# Questions at the Interface: A Minibinder on a Cobalamin Biosynthesis Protein

What does the binder cover? It sits on a mixed patch of the target where a helix, neighboring strands and connecting loops meet. Greasy side chains, including an exposed tryptophan, lie beside acidic and basic ones, and some backbone groups are open to hydrogen bonding. The target is the cobalamin biosynthesis protein from *Neokomagataea*, possibly one domain of it. The binder is a 66-residue minibinder that makes its contacts through two helices.

Every structure and binding effect here is computed, not measured, and would need laboratory experiments to confirm it.

Target sequence: MKEGHYVAGLGARPGVGADDIVALLRAVLPAGVSRLAVPVFRLGEIGILHAAEALGLEIAWIAAEALAERQKDCMSHSARAQAAVGFSSVAEGCALVGAGVGSTIVVPKQVGRNVTCAVAVSGGD

Starting binder sequence: PNPESKEERIRQKIREFEKKLRRIIRYYERRKKKGKMTPDVKEEFITALRELIKQFLREILDIILS

Predicted complex (target, then binder):
């Protein structure tokens, strides 16, 4: 129940379609989530930009260094993701970074077609 | 494969950068046109531009030094 802001984090393959992202996020995101944390190595992915626009989400761009810092706090880890992009937990890591210092996972990694998402809540002040 | 000269590889990176830049600019222009350019959104636009430029410059440097 604790008041705080919730941030969705996104992992995606290059070339992911907007419809796949929208389908996953509509199925998973709690009401009231307005920010989508996206790793900077997916800058310019048109599917992500279109999905954020369609869902009314504001994008937070997550730097690689910040993502690395929060890997230890993630619950799900993928060897394939580690090999492909150098991070074993992109969606959860992005959510944690986007929700700030002290944030915690409230929706663990959910998997859709070419896309993953997770949700984190900001920490107490 | 990438059998191309350094010049050809650089030209390809420039085209990729231009495409990504156009997509980012268009996205934020649409938000501005709809009255949704808050200070936070403006800062995210600046962040996206900065990170895209960093990525591009690193890629170009890697080609030149290879």
């Amino acid at each position: 129940m604790k008041e705080g802001h919730y941030v969705a984090g996104l992992g995606a393959r290059p070339g992911v379609g907007a419809d796949d992202i929208v389908a996953l996020l509509r199925a998973v995101l709690p009401a009231g989530v307005s920010r989508l944390a996206v790793p900077v190595f997916r800058l310019g992915e048109i599917g992500i930009l279109h999905a954020a626009e369609a869902l009314g989400l504001e994008i937070a761009w997550i730097a690689a260094e910040a993502l690395a810092e929060r890997q230890k706090d993630c619950m799900s880890h993928s060897a394939r993701a580690q090999a492909a992009v150098g991070f074993s937990s992109v969606a959860e890591g992005c959510a944690l970074v986007g929700a700030g210092v002290g944030s915690t996972i409230v929706v663990p990694k959910q998997v859709g077609r070419n896309v993953t998402c997770a949700v984190a809540v900001s920490g107490g002040d | 494969p990438n059998p191309e000269s350094k010049e050809e590889r650089i030209r390809q990176k420039i085209r990729e950068f231009e495409k990504k830049l156009r997509r980012i600019i268009r996205y934020y222009e649409r938000r501005k046109k709809k009255g949704k350019m808050t200070p936070d959104v403006k800062e995210e636009f600046i962040t996206a531009l900065r990170e895209l430029i960093k990525q591009f410059l690193r890629e170009i440097l890697d080609i030149i030094l290879s």

How does the starting design hold on? On helix 1, binder I24 and Y27 lie against target L49, with I24 also reaching W61 and Y27 reaching I59. Binder R23 hydrogen-bonds to the backbone of target G44, while R30 and R31 pair with the acids E53 and E58. On helix 2, binder E44 pairs with target R35, and E51 and L52 meet the loop residues V40 and L43. This design is the first incumbent, and each change is made to whichever design is the incumbent at that point.

## V41->H

What happens when binder V41, on helix 2 and only lightly in contact with target E58, becomes histidine?

The change is predicted to destabilize the complex severely, so the incumbent stays. The mutant's placement is too uncertain for its new contacts to be read. Histidine is more polar than valine, which may suit this spot poorly, but the slight contact with E58 does not explain so large a drop.

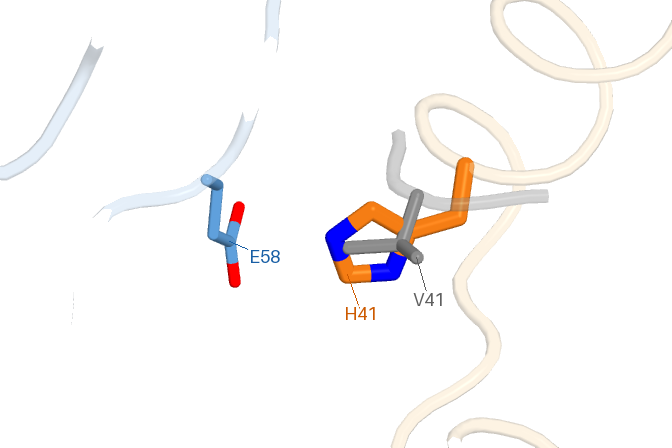
Close-up of V41->H near target E58, with the old side chain gray, the new one orange and the target's residue blue. Each close-up shows one of several predicted models, with close polar atoms joined by dashes; only those that persist from model to model count as bonds in the text.

## T47->L

Can binder T47, which grazes target W61 from helix 2, be exchanged for the larger, greasier leucine?

Predicted affinity decreases sharply, and the starting design remains the incumbent. No reliable arrangement emerges for this mutant. Leucine's extra bulk may be hard to fit here, though the old residue's minor contact leaves the size of the loss largely unexplained.

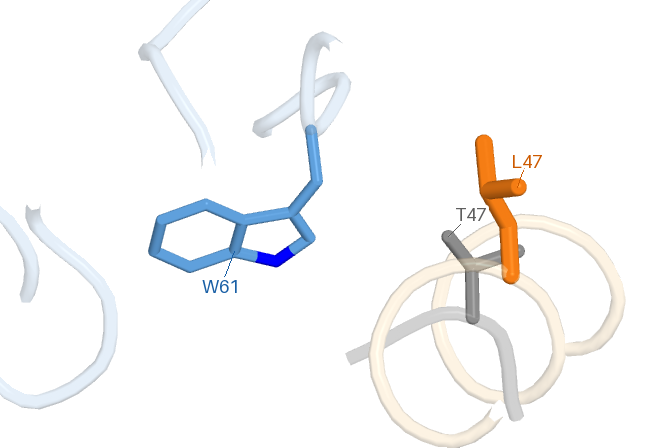
Close-up of T47->L with target W61.

## I24->Y

Binder I24 lies against target L49 and W61 from helix 1. Would a tyrosine do the same job?

The predicted effect is strongly negative, and the incumbent is unchanged. The mutant's pose cannot be trusted, so its contacts stay unknown. A plausible reason is size: tyrosine is bulkier than isoleucine and adds a polar hydroxyl at a greasy contact.

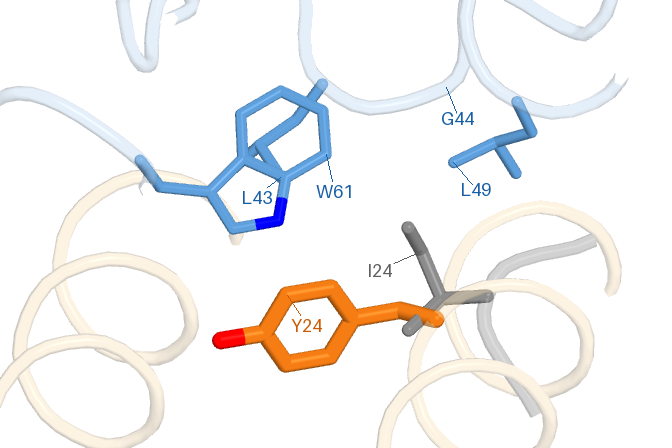
Close-up of I24->Y with target L43, G44, L49 and W61.

## E51->V

Binder E51, on helix 2, rests against target V40. Does a greasy valine make a better neighbor for that greasy residue?

It is predicted to be highly damaging, and the incumbent holds its place. The model does not settle on a dependable interface. Matching valine with valine looks sensible on paper, and the old contact alone does not say why it fails here.

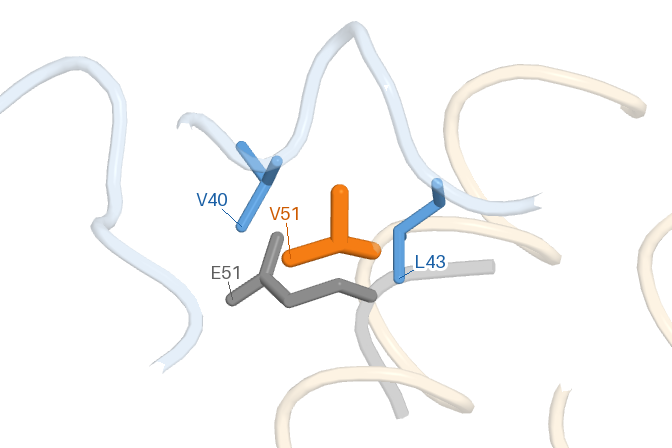
Close-up of E51->V with target V40 and L43.

## R31->G

What if binder R31, whose positive charge pairs with target E58 from helix 1, loses its side chain and becomes glycine?

This change is predicted to weaken binding greatly, so it is not kept. The modelled interface is no longer well defined. Glycine cannot form the salt bridge, and it also tends to loosen helices; either effect, or both, could contribute.

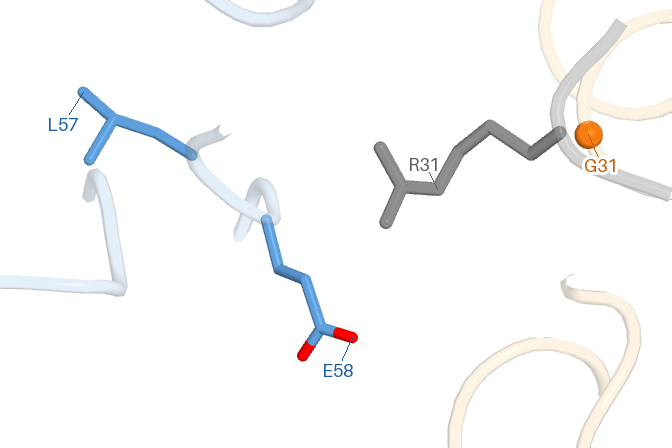
Close-up of R31->G with target L57 and E58.

## Y27->R

Binder Y27 nestles among target L49, E53 and I59 on helix 1. Could arginine take over, given that E53 is acidic?

The complex is predicted to be strongly destabilized, and the incumbent survives again. The new side chain has no position that can be relied on. Arginine could in principle attract E53, but it gives up the aromatic ring beside L49 and I59, which is probably the costlier side of the trade.

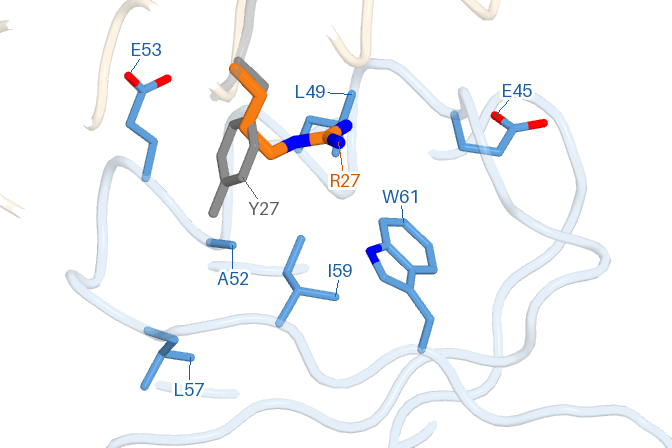
Close-up of Y27->R, laid onto the earlier design's pose, with target E45, L49, A52, E53, L57, I59 and W61.

## E44->F

Binder E44 does several things from helix 2: it forms a salt bridge with target R35, touches A60 and hydrogen-bonds to the backbone of W61. Can phenylalanine replace it?

Predicted affinity falls by a wide margin, leaving the starting design in place. The mutant's contacts cannot be assigned with confidence. Phenylalanine can offer neither the charge for R35 nor the side-chain hydrogen bond to W61, a likely part of the loss in this design.

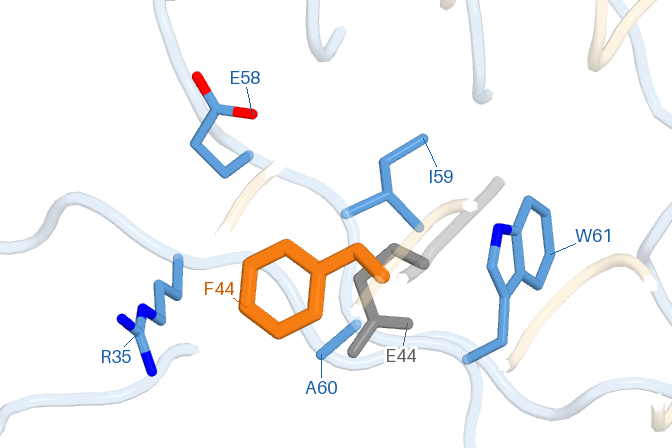
Close-up of E44->F with target R35, E58, I59, A60 and W61.

## R23->N

Binder R23 hydrogen-bonds to the backbone of target G44 and lies against I46 from helix 1. What does the shorter, uncharged asparagine do there?

This change is predicted to strengthen binding, and the mutant becomes the incumbent. N23 keeps the hydrogen bond to G44 and the contact with I46, and now touches G44 as well. Elsewhere, binder I24 also meets G44, and Q55 gains a hydrogen bond to the backbone of target V40. Perhaps a compact polar side chain lets the surfaces sit closer together.

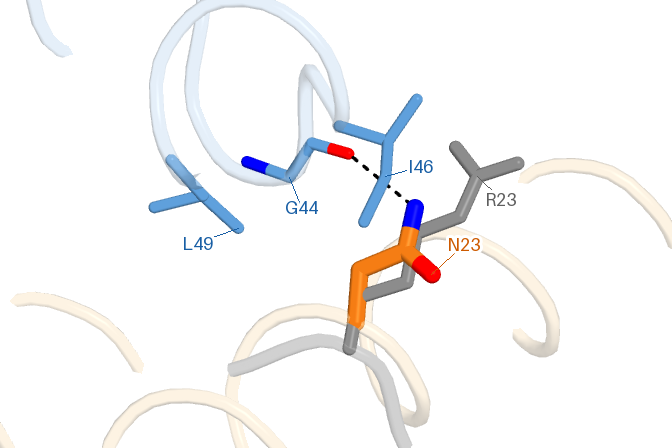
Close-up of R23->N with target G44, I46 and L49.

## N23->L

With N23 now hydrogen-bonded to the backbone of target G44 and resting on G44 and I46, would leucine's greasier side chain serve better?

No: predicted affinity decreases, and N23 stays. L23 still touches G44 and I46 but cannot make the hydrogen bond. The I24 contact with G44 and the Q55 hydrogen bond to V40 disappear too. The likeliest reason is the missing polar group, since the greasy contacts at this position remain.

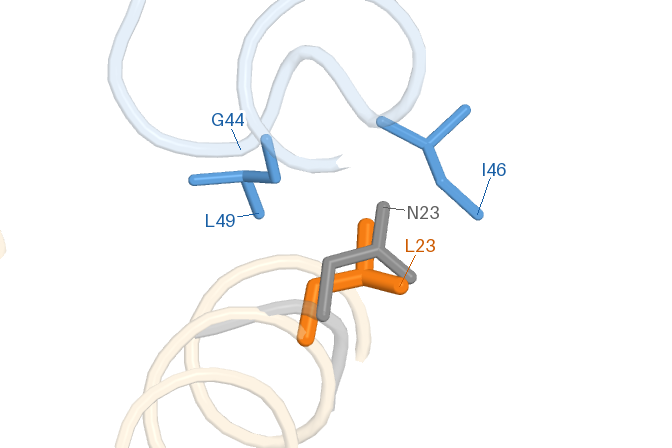
Close-up of N23->L with target G44, I46 and L49.

## E51->I

Binder E51 still sits against target V40. In the N23 design, can isoleucine improve on it?

The mutant is predicted to bind less well than the incumbent, which is retained. I51 touches both V40 and L43, yet binder A48 loses its contact with target W61. The added greasy contact may not repay what is lost nearby.

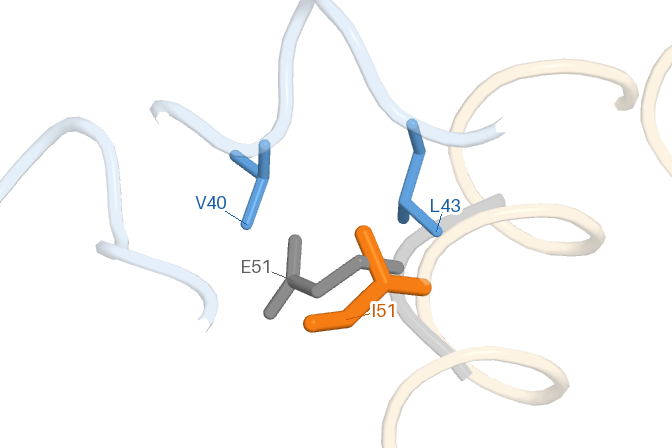
Close-up of E51->I with target V40 and L43.

## E51->Y

What about tyrosine at the same place, where E51 meets target V40?

It is predicted to be tolerated, with binding about level, so the incumbent does not change. Y51 keeps V40 and reaches target A63, while binder K54 forms a salt bridge with target E65. The larger side chain extends the contact, but these additions bring no clear predicted gain.

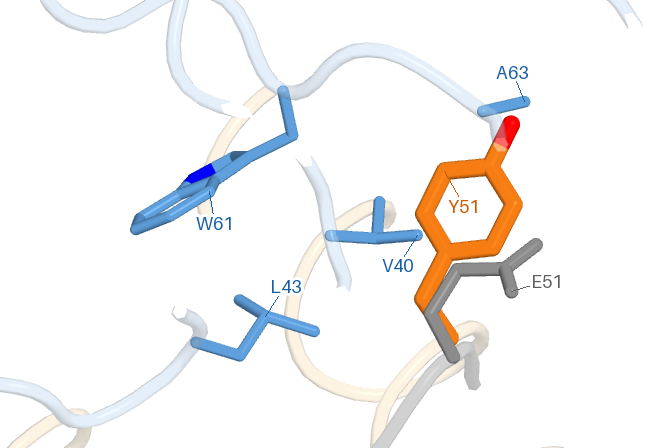
Close-up of E51->Y with target V40, L43, W61 and A63.

## E44->F, revisited

In the N23 design, binder E44 is left with one main contact, a hydrogen bond to the backbone of target W61. Does phenylalanine fare any differently now?

Predicted binding hardly moves, and the incumbent keeps E44. F44 lies against target A60 and W61, while binder D40 picks up a salt bridge with R35. Aromatic contact may make up for the lost hydrogen bond here, so the cost of this change appears to depend on the surrounding design.

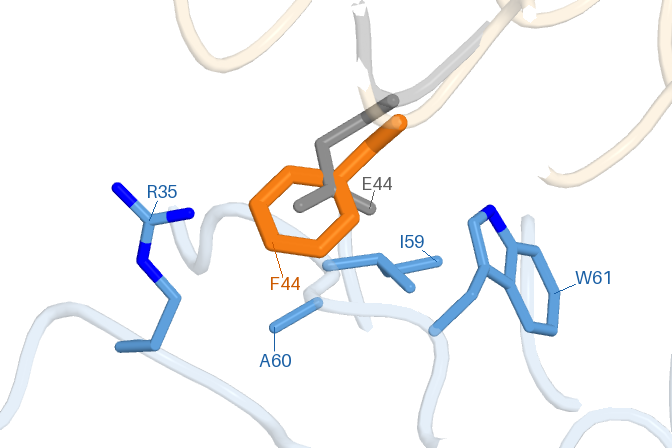
Close-up of E44->F in the N23 design with target R35, I59, A60 and W61.

## I24->L

Binder I24 now touches target G44, L49 and W61. Is leucine, equally greasy but differently branched, an even exchange?

The predicted effect is negative, and I24 remains. L24 keeps G44 and W61 but swaps L49 for L43. Binder E44 also gives up its hydrogen bond to the W61 backbone for a looser contact with that residue. Side-chain shape, not just greasiness, seems to matter.

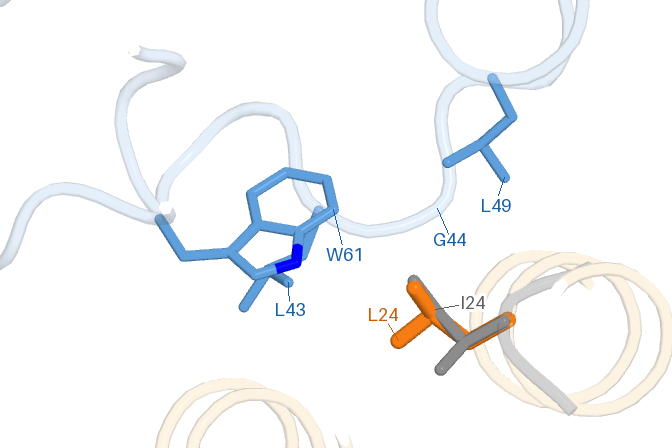
Close-up of I24->L with target L43, G44, L49 and W61.

## E51->V, revisited

Does valine find a better welcome at E51, beside target V40, once N23 is in place?

The mutant is predicted to be far weaker than the incumbent and is set aside. V51 touches target L43 instead of V40, and binder A48 loses W61. Valine and isoleucine both branch close to the backbone, which helices tend to disfavor; that may be a shared handicap.

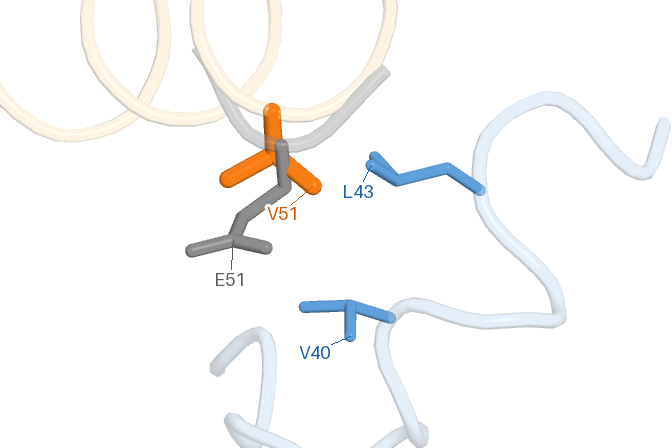
Close-up of E51->V in the N23 design with target V40 and L43.

## D40->R

Binder D40, on helix 2, has no steady contact with the target, though R35 and E58 are nearby. What follows from reversing its charge with arginine?

The change is predicted to be advantageous, and the N23 + R40 design becomes the incumbent. R40 forms a salt bridge with target E58, and binder E44 now also touches A60. R40 sits near the like-charged R35, an apparent drawback that the attraction to E58 probably outweighs.

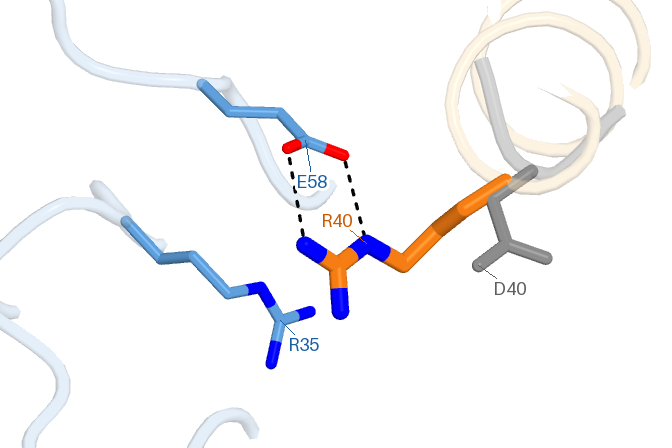
Close-up of D40->R with target R35 and E58.

## E43->Q

Does it matter if binder E43, which makes no steady contact with the target from helix 2, loses its charge to glutamine?

The model sees essentially no difference, so the incumbent stands. Q43 makes no steady contact either, which fits the flat result.

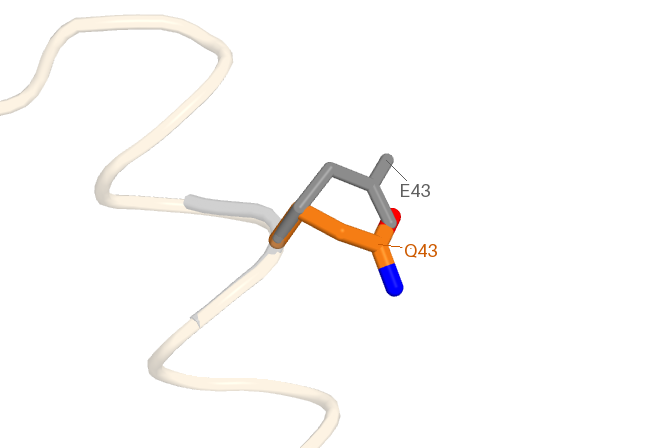
Close-up of E43->Q, with no target residue close enough to be drawn.

## R26->E

Binder R26, on helix 1, is likewise without a steady target contact. Can its charge be reversed by glutamate?

This is predicted to be tolerated, with no meaningful change in affinity, and R26 is kept. E26 stays clear of the target too, so its new charge has no close partner to help or hinder it.

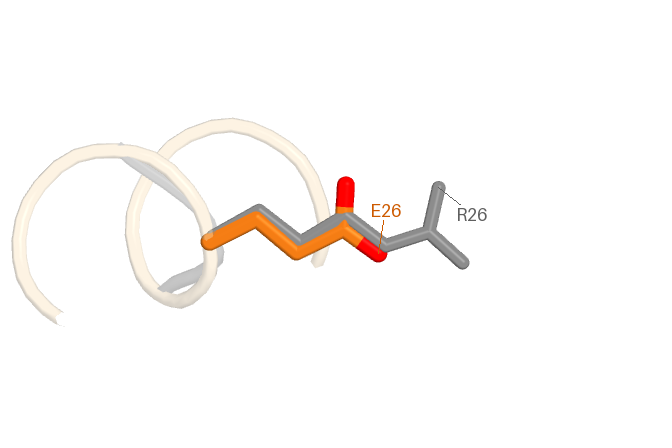
Close-up of R26->E, with no target residue close enough to be drawn.

## Where the design ends

The best design overall carries R23->N + D40->R, and it is predicted to bind far better than the starting one.

Final binder sequence: PNPESKEERIRQKIREFEKKLRNIIRYYERRKKKGKMTPRVKEEFITALRELIKQFLREILDIILS

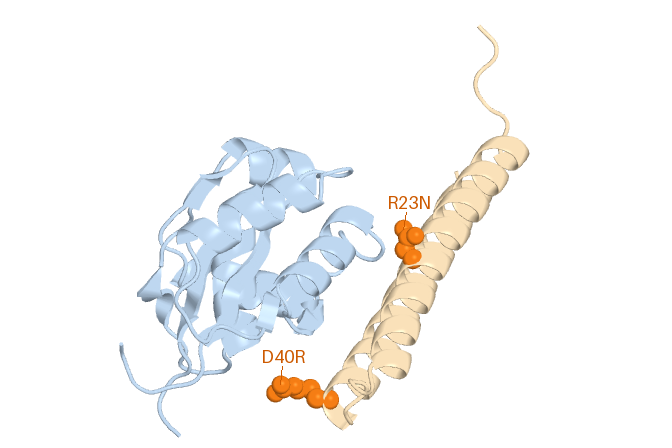
The whole final complex, with the target pale blue, the binder pale orange and the side chains that differ from the start, N23 and R40, as orange spheres.

## What does this target want from a binder?

At the G44 loop, the predictions favor a compact polar side chain at binder position 23. Asparagine outperforms both arginine and leucine, and it keeps a hydrogen bond that leucine cannot make.

Around target L49, I59 and W61, they favor isoleucine at 24 and an aromatic tyrosine at 27. Leucine and tyrosine both do worse at 24, as does arginine at 27.

Target E58 appears to welcome positive charge. Arginine at 40 helps, and removing arginine at 31 hurts the starting design, although glycine's effect on the helix clouds that second lesson.

Position 44 depends on its surroundings: glutamate is the safer choice, while phenylalanine is harmful in one design and neutral in another. At 51, glutamate or tyrosine is favored over valine or isoleucine, even though V40 is greasy. V41 and T47 are best left alone, for reasons the contacts do not reveal.

Binder Y28, R30 and L52 also meet the target, at W61, E53 and L43, but no change tests them. Positions 26 and 43, away from the interface, seem free to vary, with little predicted binding to be gained there.